# A minibinder interface on a Flavobacterium YchJ family protein

The target is a YchJ family protein from Flavobacterium sp., possibly a single domain of it.

Target sequence: MNHTNPCPCGSHLTLEECCLPYIQYEAMVTTSEKLMRSRFTAFYLHDAEYLYKTTHVSQKKYTNKSDILTWAQQNIWQKLEILNSTENTVEFKAYYLDENKIQQIHHEKSTFILFQNHWFYVDGKFY

Its site combines a helical region, carrying Gln59, Tyr62, Asp67 and Trp71, with strands that include Gln104, His106, Tyr121 and Asp123 through Phe126. The binder is a helical protein of 63 residues.

Starting binder: GLSPEEFAREFRRRNPEMYRRVLGDDDPDLSPEEKARRLLAAAVANHGFQPALRELVAEYQAQ

Folding the sequences together gives this model.
Amino acid sequence: MNHTNPCPCGSHLTLEECCLPYIQYEAMVTTSEKLMRSRFTAFYLHDAEYLYKTTHVSQKKYTNKSDILTWAQQNIWQKLEILNSTENTVEFKAYYLDENKIQQIHHEKSTFILFQNHWFYVDGKFY
Amino acid sequence: GLSPEEFAREFRRRNPEMYRRVLGDDDPDLSPEEKARRLLAAAVANHGFQPALRELVAEYQAQ
Repeated sequence: MNHTNPCPCGSHLTLEECCLPYIQYEAMVTTSEKLMRSRFTAFYLHDAEYLYKTTHVSQKKYTNKSDILTWAQQNIWQKLEILNSTENTVEFKAYYLDENKIQQIHHEKSTFILFQNHWFYVDGKFY
Repeated sequence: GLSPEEFAREFRRRNPEMYRRVLGDDDPDLSPEEKARRLLAAAVANHGFQPALRELVAEYQAQ
């Protein structure tokens, strides 16, 4: 991996310094915001497995890795803007180009839970 | 806002495949509220793939 590539999550660190260790299971995610950043980067990298594994068990029966992969692959992920973070919530705007090259904004306030020292995505409110 | 029935009906129209995946084996006695809850959970868990479905979810959650 090129060490000069900025992390897609917008932290101003390289991918290797920021989200990649989390996505490769080489470091533990310690905050809900770091989980959100790594999940955005997983969309950018088309890593549906990471997205599935970081989804809380209460939602997994509704989660479809094939649908997640298709959506990640259909879009060109541009940037993540964190609007507000609390211990358990992150409000953000994810910017992407859709299949027709039209810019879209996914605005969500996501809820996260710490369970057995691992952060998980639970649900969210769409705007 | 949308009622649970309106949400489920619009959900089915906009993404019949996900609708059937979520509710296809459901007890026919499920309340409209429970159907909507399951459909909402599925849309959110899969990030509202289609703009029209994302817009439907946002409309339902606004109230």

All structures and binding outcomes here are computed predictions, not measurements. Each trial changes several binder residues and is compared with the incumbent, the best design so far.

## Helix 3 and the loop that follows

Trial 1 puts asparagine in place of Arg38, isoleucine in place of Ala45, arginine in place of His47 and leucine in place of Arg54. With these changes, predicted affinity falls. The model cannot place the variant reliably. In the incumbent, Arg38 and Ala45 lie against target Tyr62, His47 nestles among target Phe43, Trp71 and Tyr121, and Arg54 hydrogen-bonds to target Tyr96 and Gln104. Leucine cannot make those bonds, and arginine may suit the aromatic cluster poorly.

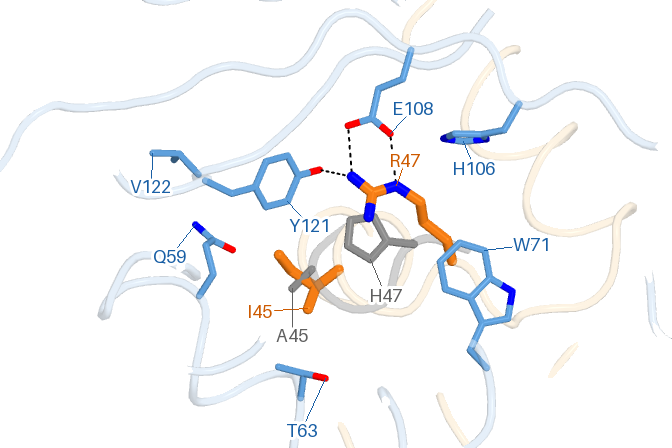
Arg47 and Ile45 near target Thr63, Trp71 and Tyr121, with old side chains gray, new ones orange and target residues blue. The close-ups each come from a single predicted structure, whose polar contacts are dashed; the description keeps to bonds found in a majority of the models.

In trial 2 the binder takes on methionine in place of Ala41, leucine in place of Phe49, lysine in place of Arg54 and arginine in place of Gln61. Its engagement is predicted to be severely impaired. No dependable pose emerges. Methionine may crowd target Tyr62, which Ala41 touches, while lysine offers fewer hydrogen-bonding groups than Arg54. Phe49's contact with target Trp71 and Gln61's bonds to the target backbone are also at stake.

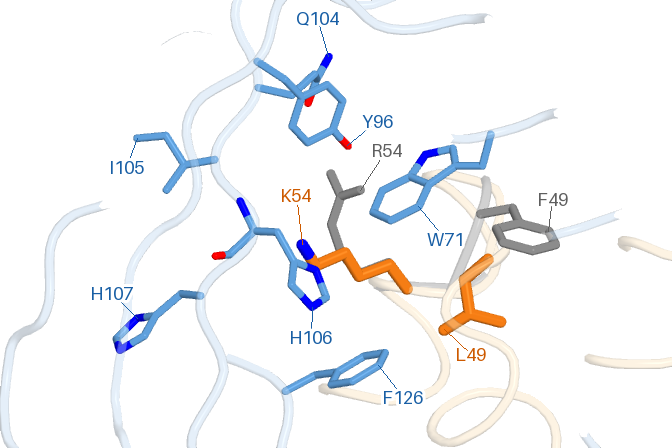
Lys54 and Leu49, overlaid on the earlier pose, near target Trp71, Tyr96 and Gln104.

Trial 3, with leucine in place of Met18, asparagine in place of Arg37 and glutamate in place of Ala45, renders the binder much less potent in the prediction. Its placement is uncertain. Met18 and Arg37 only graze the target, so suspicion falls on position 45, where a larger, charged group replaces a methyl resting on target Tyr62 and Thr63.

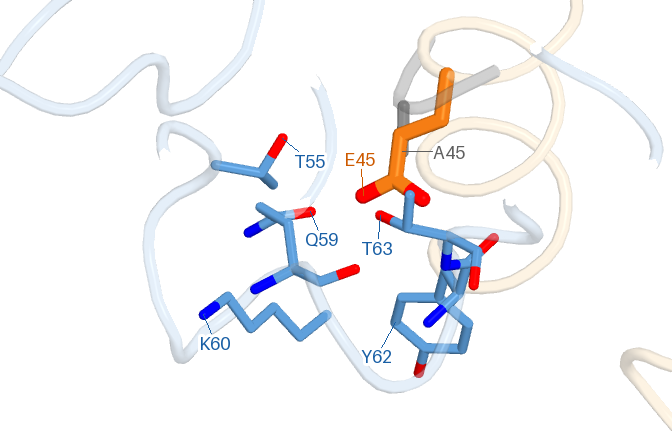
Glu45, overlaid on the earlier pose, near target Gln59, Tyr62 and Thr63.

Trial 4 introduces leucine in place of Met18, alanine in place of Phe49 and serine in place of Gln50, and the computed verdict is a large improvement. Leu18 brushes target Tyr62 instead of Asp67, and position 50 still has no lasting contact. Phe49 leaned on target Trp71 and bonded to it through the backbone, whereas Ala49 hardly reaches it.

Elsewhere, Ala45 gains target Gln59, and Asn46 trades a bond to the target's Asn64 backbone for one to Thr63. Arg38 loosens from target Tyr62, and His47 loses target Tyr121. Removing the phenyl ring may let helix 3 settle differently, although no change is isolated. All three carry forward in the new incumbent.

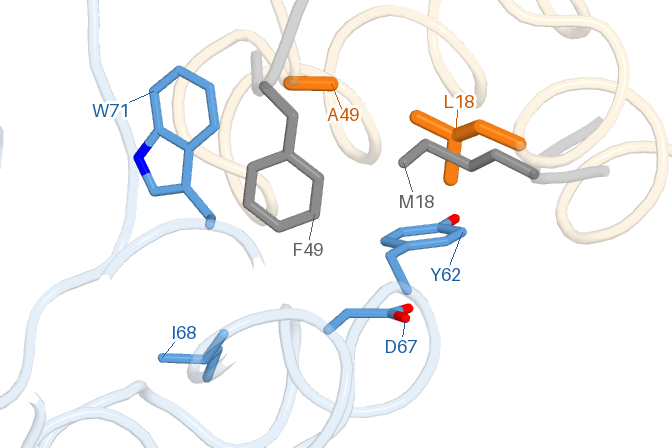
Ala49 and Leu18 near target Tyr62, Asp67 and Trp71.

## The flanking contacts of helices 2 and 4

Trial 5 sets asparagine in place of Leu18, alanine in place of Arg21, serine in place of Ala43 and leucine in place of Pro51. Against the incumbent, this variant is expected to bind far more weakly. The model finds no convincing arrangement. Alanine cannot keep Arg21's salt bridge to target Asp67, and leucine replaces a rigid proline that meets target Gln104. Leu18 and Ala43 have only glancing contacts to lose.

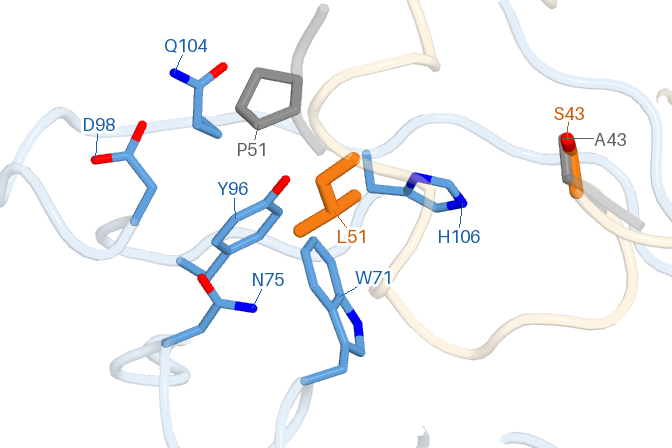
Leu51 and Ser43, overlaid on the earlier pose, near target Tyr96, Gln104 and His106.

Introduce leucine in place of Ala41, glycine in place of Ala43, alanine in place of Pro51 and glutamate in place of Arg54, and trial 6 gives a steep decline in predicted binding. The pose is unresolved. The incumbent's Arg54 lies along target His106 and Phe126 and bonds to the target's Tyr127 backbone, a role the shorter, acidic glutamate probably cannot fill. Glycine may also loosen helix 3.

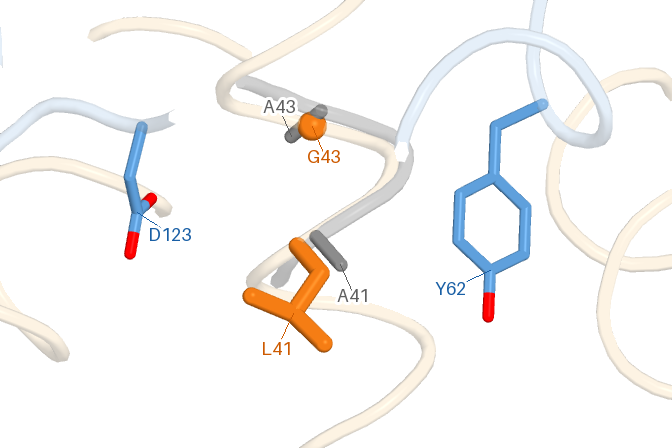
Leu41 and Gly43, overlaid on the earlier pose, near target Tyr62 and Asp123.

With methionine in place of Arg21, phenylalanine in place of Asn46, leucine in place of Gly48 and aspartate in place of Arg54, predicted affinity drops sharply in trial 7. No reliable complex forms in the model. Phenylalanine cannot reproduce Asn46's side-chain hydrogen bonding at target Tyr62 and Thr63, and both arginines' polar contacts are at risk too. Gly48 only skims target Phe126, but may give the loop flexibility it needs.

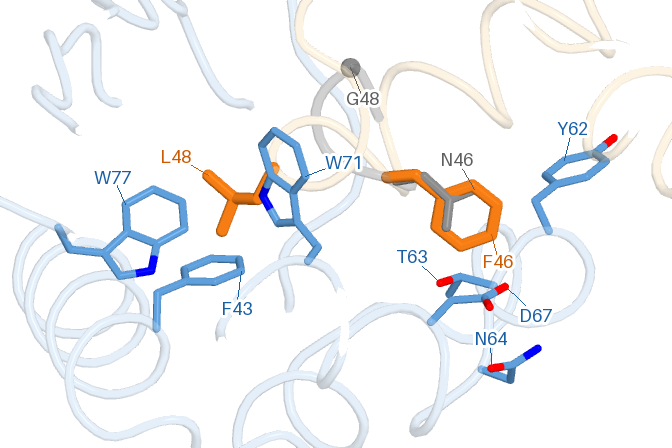
Phe46 and Leu48, overlaid on the earlier pose, near target Tyr62, Thr63 and Trp71.

## Position 44 and the target strand

In trial 8 the binder takes on glutamate in place of Arg20, isoleucine in place of Val44 and arginine in place of Glu59, and its modelled engagement is impaired. Ile44 keeps valine's contacts with target Asp123 and Phe126 and adds Gly124. Positions 20 and 59 have no persistent target contact before or after, so the contacts do not explain the decline.

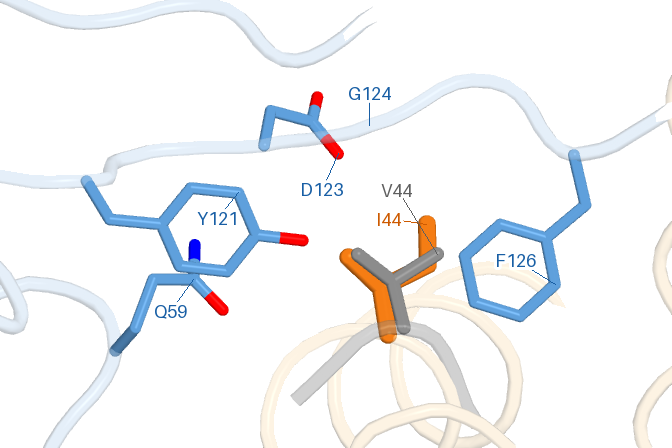
Ile44 in place of valine, near target Asp123, Gly124 and Phe126.

Trial 9 combines glutamate in place of Leu18, isoleucine in place of Val44 and glutamate in place of Gln61, which renders the binder far less potent by prediction. The pose becomes doubtful. Gln61, in helix 4, bonds to the backbone of target Gly124 and Phe126 and rests on Lys125. Glutamate lacks its amide donor, a plausible cost, and a charge at position 18 may disturb the binder's own packing.

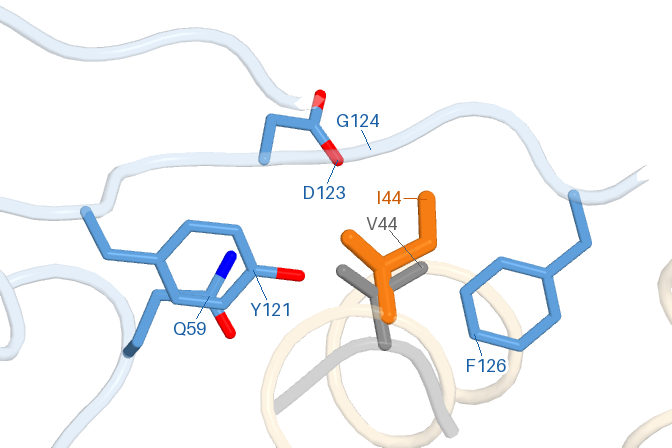
Ile44, overlaid on the earlier pose, near target Tyr121, Asp123 and Phe126.

Trial 10 introduces lysine in place of Arg14, glutamate in place of Arg20, isoleucine in place of Val44 and arginine in place of Glu59, and the predicted verdict is improvement. Ile44 spans target Tyr121, Asp123, Gly124 and Phe126, its extra carbon apparently filling more of this surface, and His47 regains target Tyr121. Positions 14, 20 and 59 make no sustained target contact.

Only Lys14, in helix 1, separates this variant from trial 8, so it accounts for the difference between them, through no direct contact. Isoleucine alone cannot claim the gain. All four changes pass into the new incumbent.

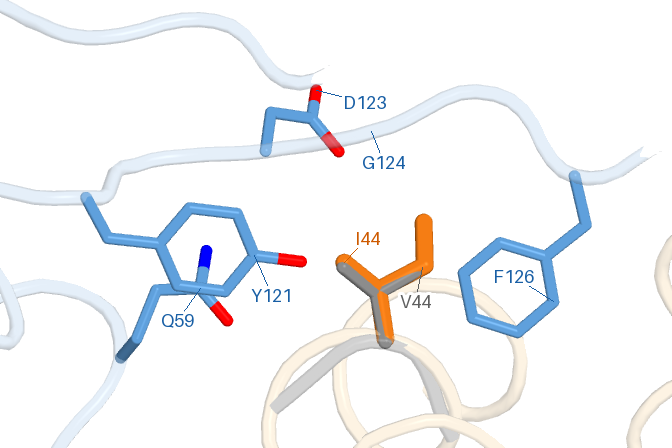
Ile44 in place of valine, near target Tyr121, Asp123, Gly124 and Phe126.

Trial 11 has valine in place of each of Ala41, Ala42 and Ile44, and leucine in place of Ala49. Beside the incumbent, it is predicted to bind much more weakly. Its position on the target is unclear. Val44 was compatible with earlier poses, which points toward the other changes. Ala41 and Ala42 both touch target Tyr62, where branched valines could crowd the ring and strain the helix.

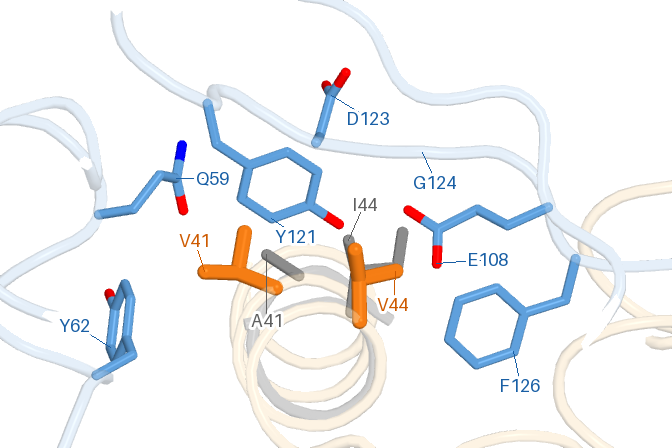
Val44 and Val41 near target Tyr62, Tyr121 and Phe126.

Introduce phenylalanine in place of Arg38, leucine in place of Ile44 and valine in place of Gln61, and trial 12 yields a large fall in computed binding. No trustworthy pose remains. Arg38 scarcely meets target Tyr62, but the other two lie on the target strand. Leucine branches differently from isoleucine and may fit less well, while valine has no side-chain hydrogen bonds to offer.

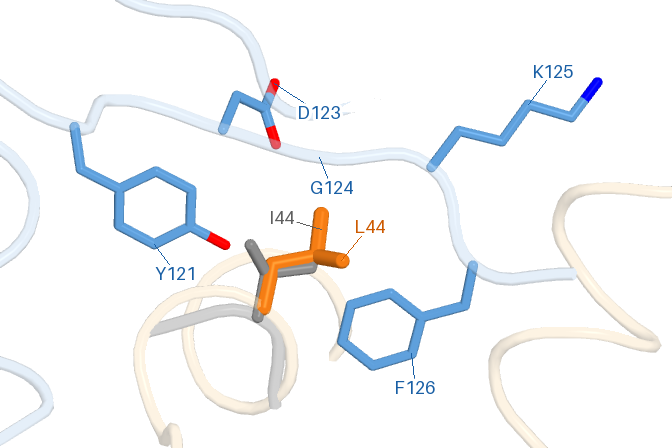
Leu44, overlaid on the earlier pose, near target Tyr121, Asp123 and Phe126.

With glycine in place of Ala43, glutamine in place of Ile44, valine in place of Pro51 and serine in place of Val57, expected affinity falls heavily in trial 13. The model does not settle on a complex. Ile44 and Val57 both cover target Phe126, and polar replacements probably give that ring a poorer partner.

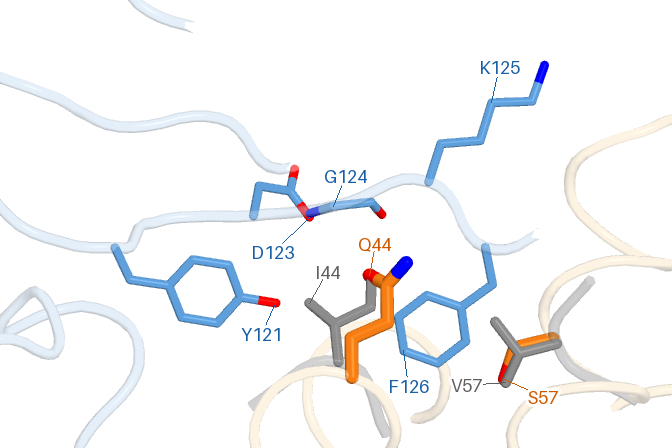
Gln44 and Ser57, overlaid on the earlier pose, near target Tyr121 and Phe126.

## Around target Tyr62 and Phe126

In trial 14 the binder takes on leucine in place of both Ala41 and Ala45, alanine in place of Pro51 and glutamate in place of Gln61. Predicted engagement is greatly impaired. The binder moves to another surface. Instead of target Tyr62 and Gln59, its new leucines meet a patch including target Pro8, Leu15, Leu20 and Ile23. Ala51 has no stable partner, and Glu61 bonds to target Asn5 but sits near the like charge of target Glu16. The leucines may be too bulky for the original site.

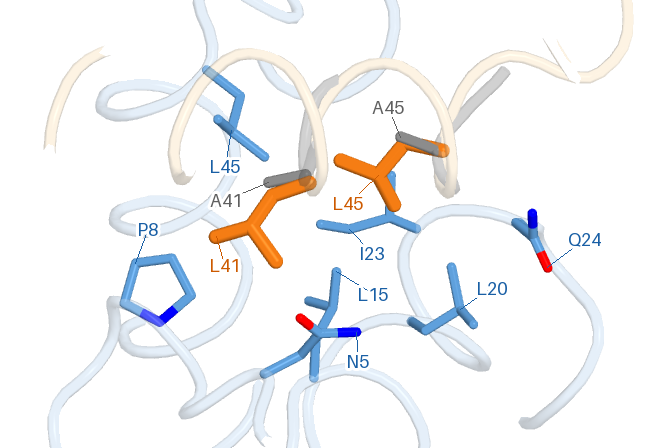
Binder Leu45 and Leu41 near target Pro8, Leu15 and Ile23, with the earlier binder laid onto the variant's pose.

Trial 15, with arginine in place of each of Ile44, Asn46, Pro51 and Ala58, renders the binder far less potent in the model. No credible placement is found. Long, charged chains replace compact residues that fit against the target, including Ala58 on target Phe126 and Tyr127. Nearby target Asp67 and Asp123 apparently do not compensate.

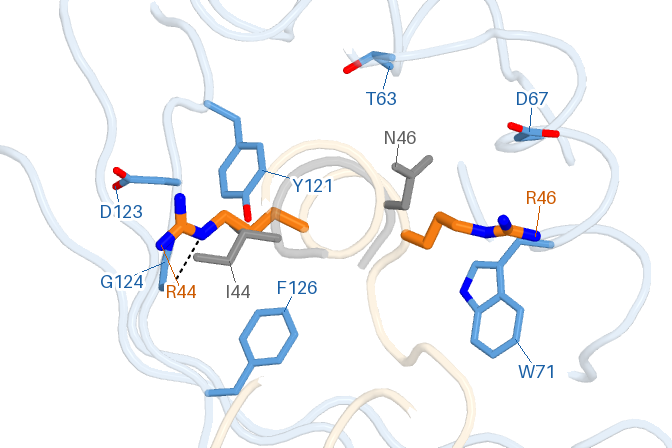
Arg44 and Arg46 near target Thr63, Asp67, Asp123 and Phe126.

Trial 16 introduces isoleucine in place of Arg21, tyrosine in place of Val22, valine in place of Ala42 and lysine in place of Ala58, and the predicted verdict is severe impairment. The docking is uncertain. Isoleucine cannot pair with target Asp67, and the other changes enlarge residues already touching target Tyr62 or Phe126, so crowding may add to the loss.

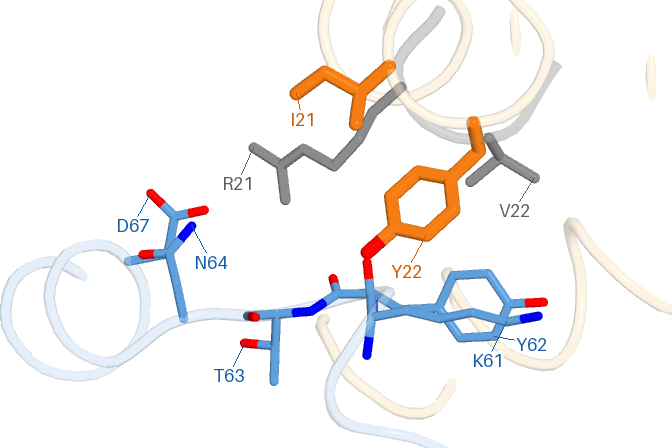
Tyr22 and Ile21, overlaid on the earlier pose, near target Tyr62 and Asp67.

Trial 17 places leucine in place of both Ala41 and Ile44, tryptophan in place of Ala42 and tyrosine in place of Arg54. Compared with the incumbent, it is expected to bind far more weakly. It has no well-defined pose. Leucine and tryptophan probably overfill the space beside target Tyr62, and tyrosine may not reproduce Arg54's reach to the target's Tyr127 backbone.

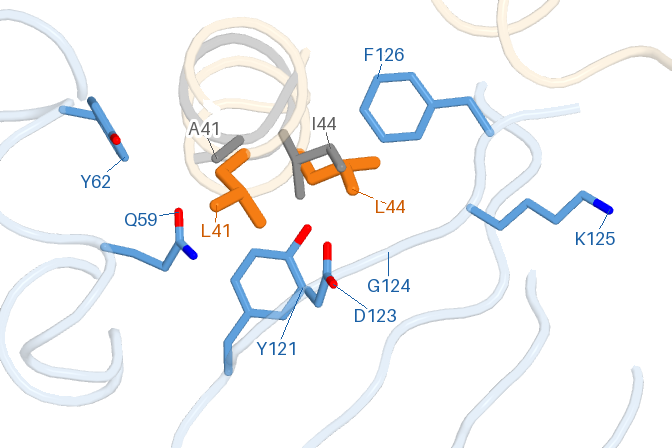
Leu44 and Leu41, overlaid on the earlier pose, near target Tyr62, Tyr121 and Phe126.

## The whole interface

The best design comes from trial 10 and carries Lys14, Leu18, Glu20, Ile44, Ala49, Ser50 and Arg59. It is predicted to bind far better than the start, with a confidently modelled interface.

Final binder: GLSPEEFAREFRRKNPELYERVLGDDDPDLSPEEKARRLLAAAIANHGASPALRELVARYQAQ

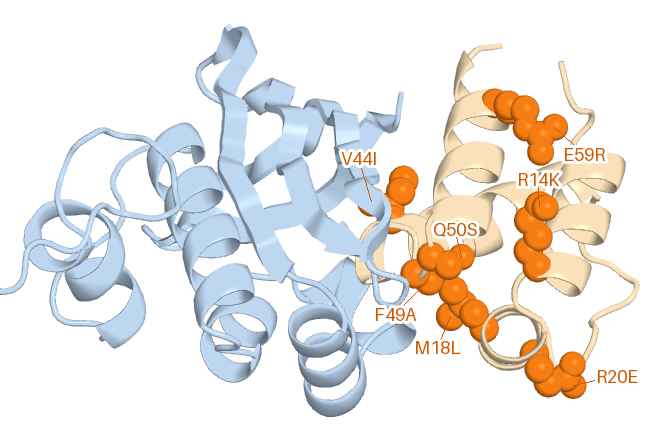
The final complex, target pale blue and binder pale orange, with side chains that differ from the start as orange spheres.

Because changes came in groups, preferences at single positions are inferences. The predictions favor compact binder residues around target Tyr62 and Gln59: Val22 and alanines at 41, 42 and 45. They favor Ile44, accompanied by Lys14, against the strand from target Tyr121 to Phe126, with Val57 and Ala58 also covering Phe126. In and beside the loop, they favor His47 in the target's aromatic cluster, a small residue at 49 near target Trp71, and Pro51 against target Gln104.

The favored polar anchors are Arg21 for target Asp67, Asn46 for target Tyr62 and Thr63, and Arg54 and Gln61 for the target backbone at Gly124, Phe126 and Tyr127. The predictions argue against enlarging the alanines at 41, 42, 45 and 58, making positions 44 or 57 polar, or replacing these anchors.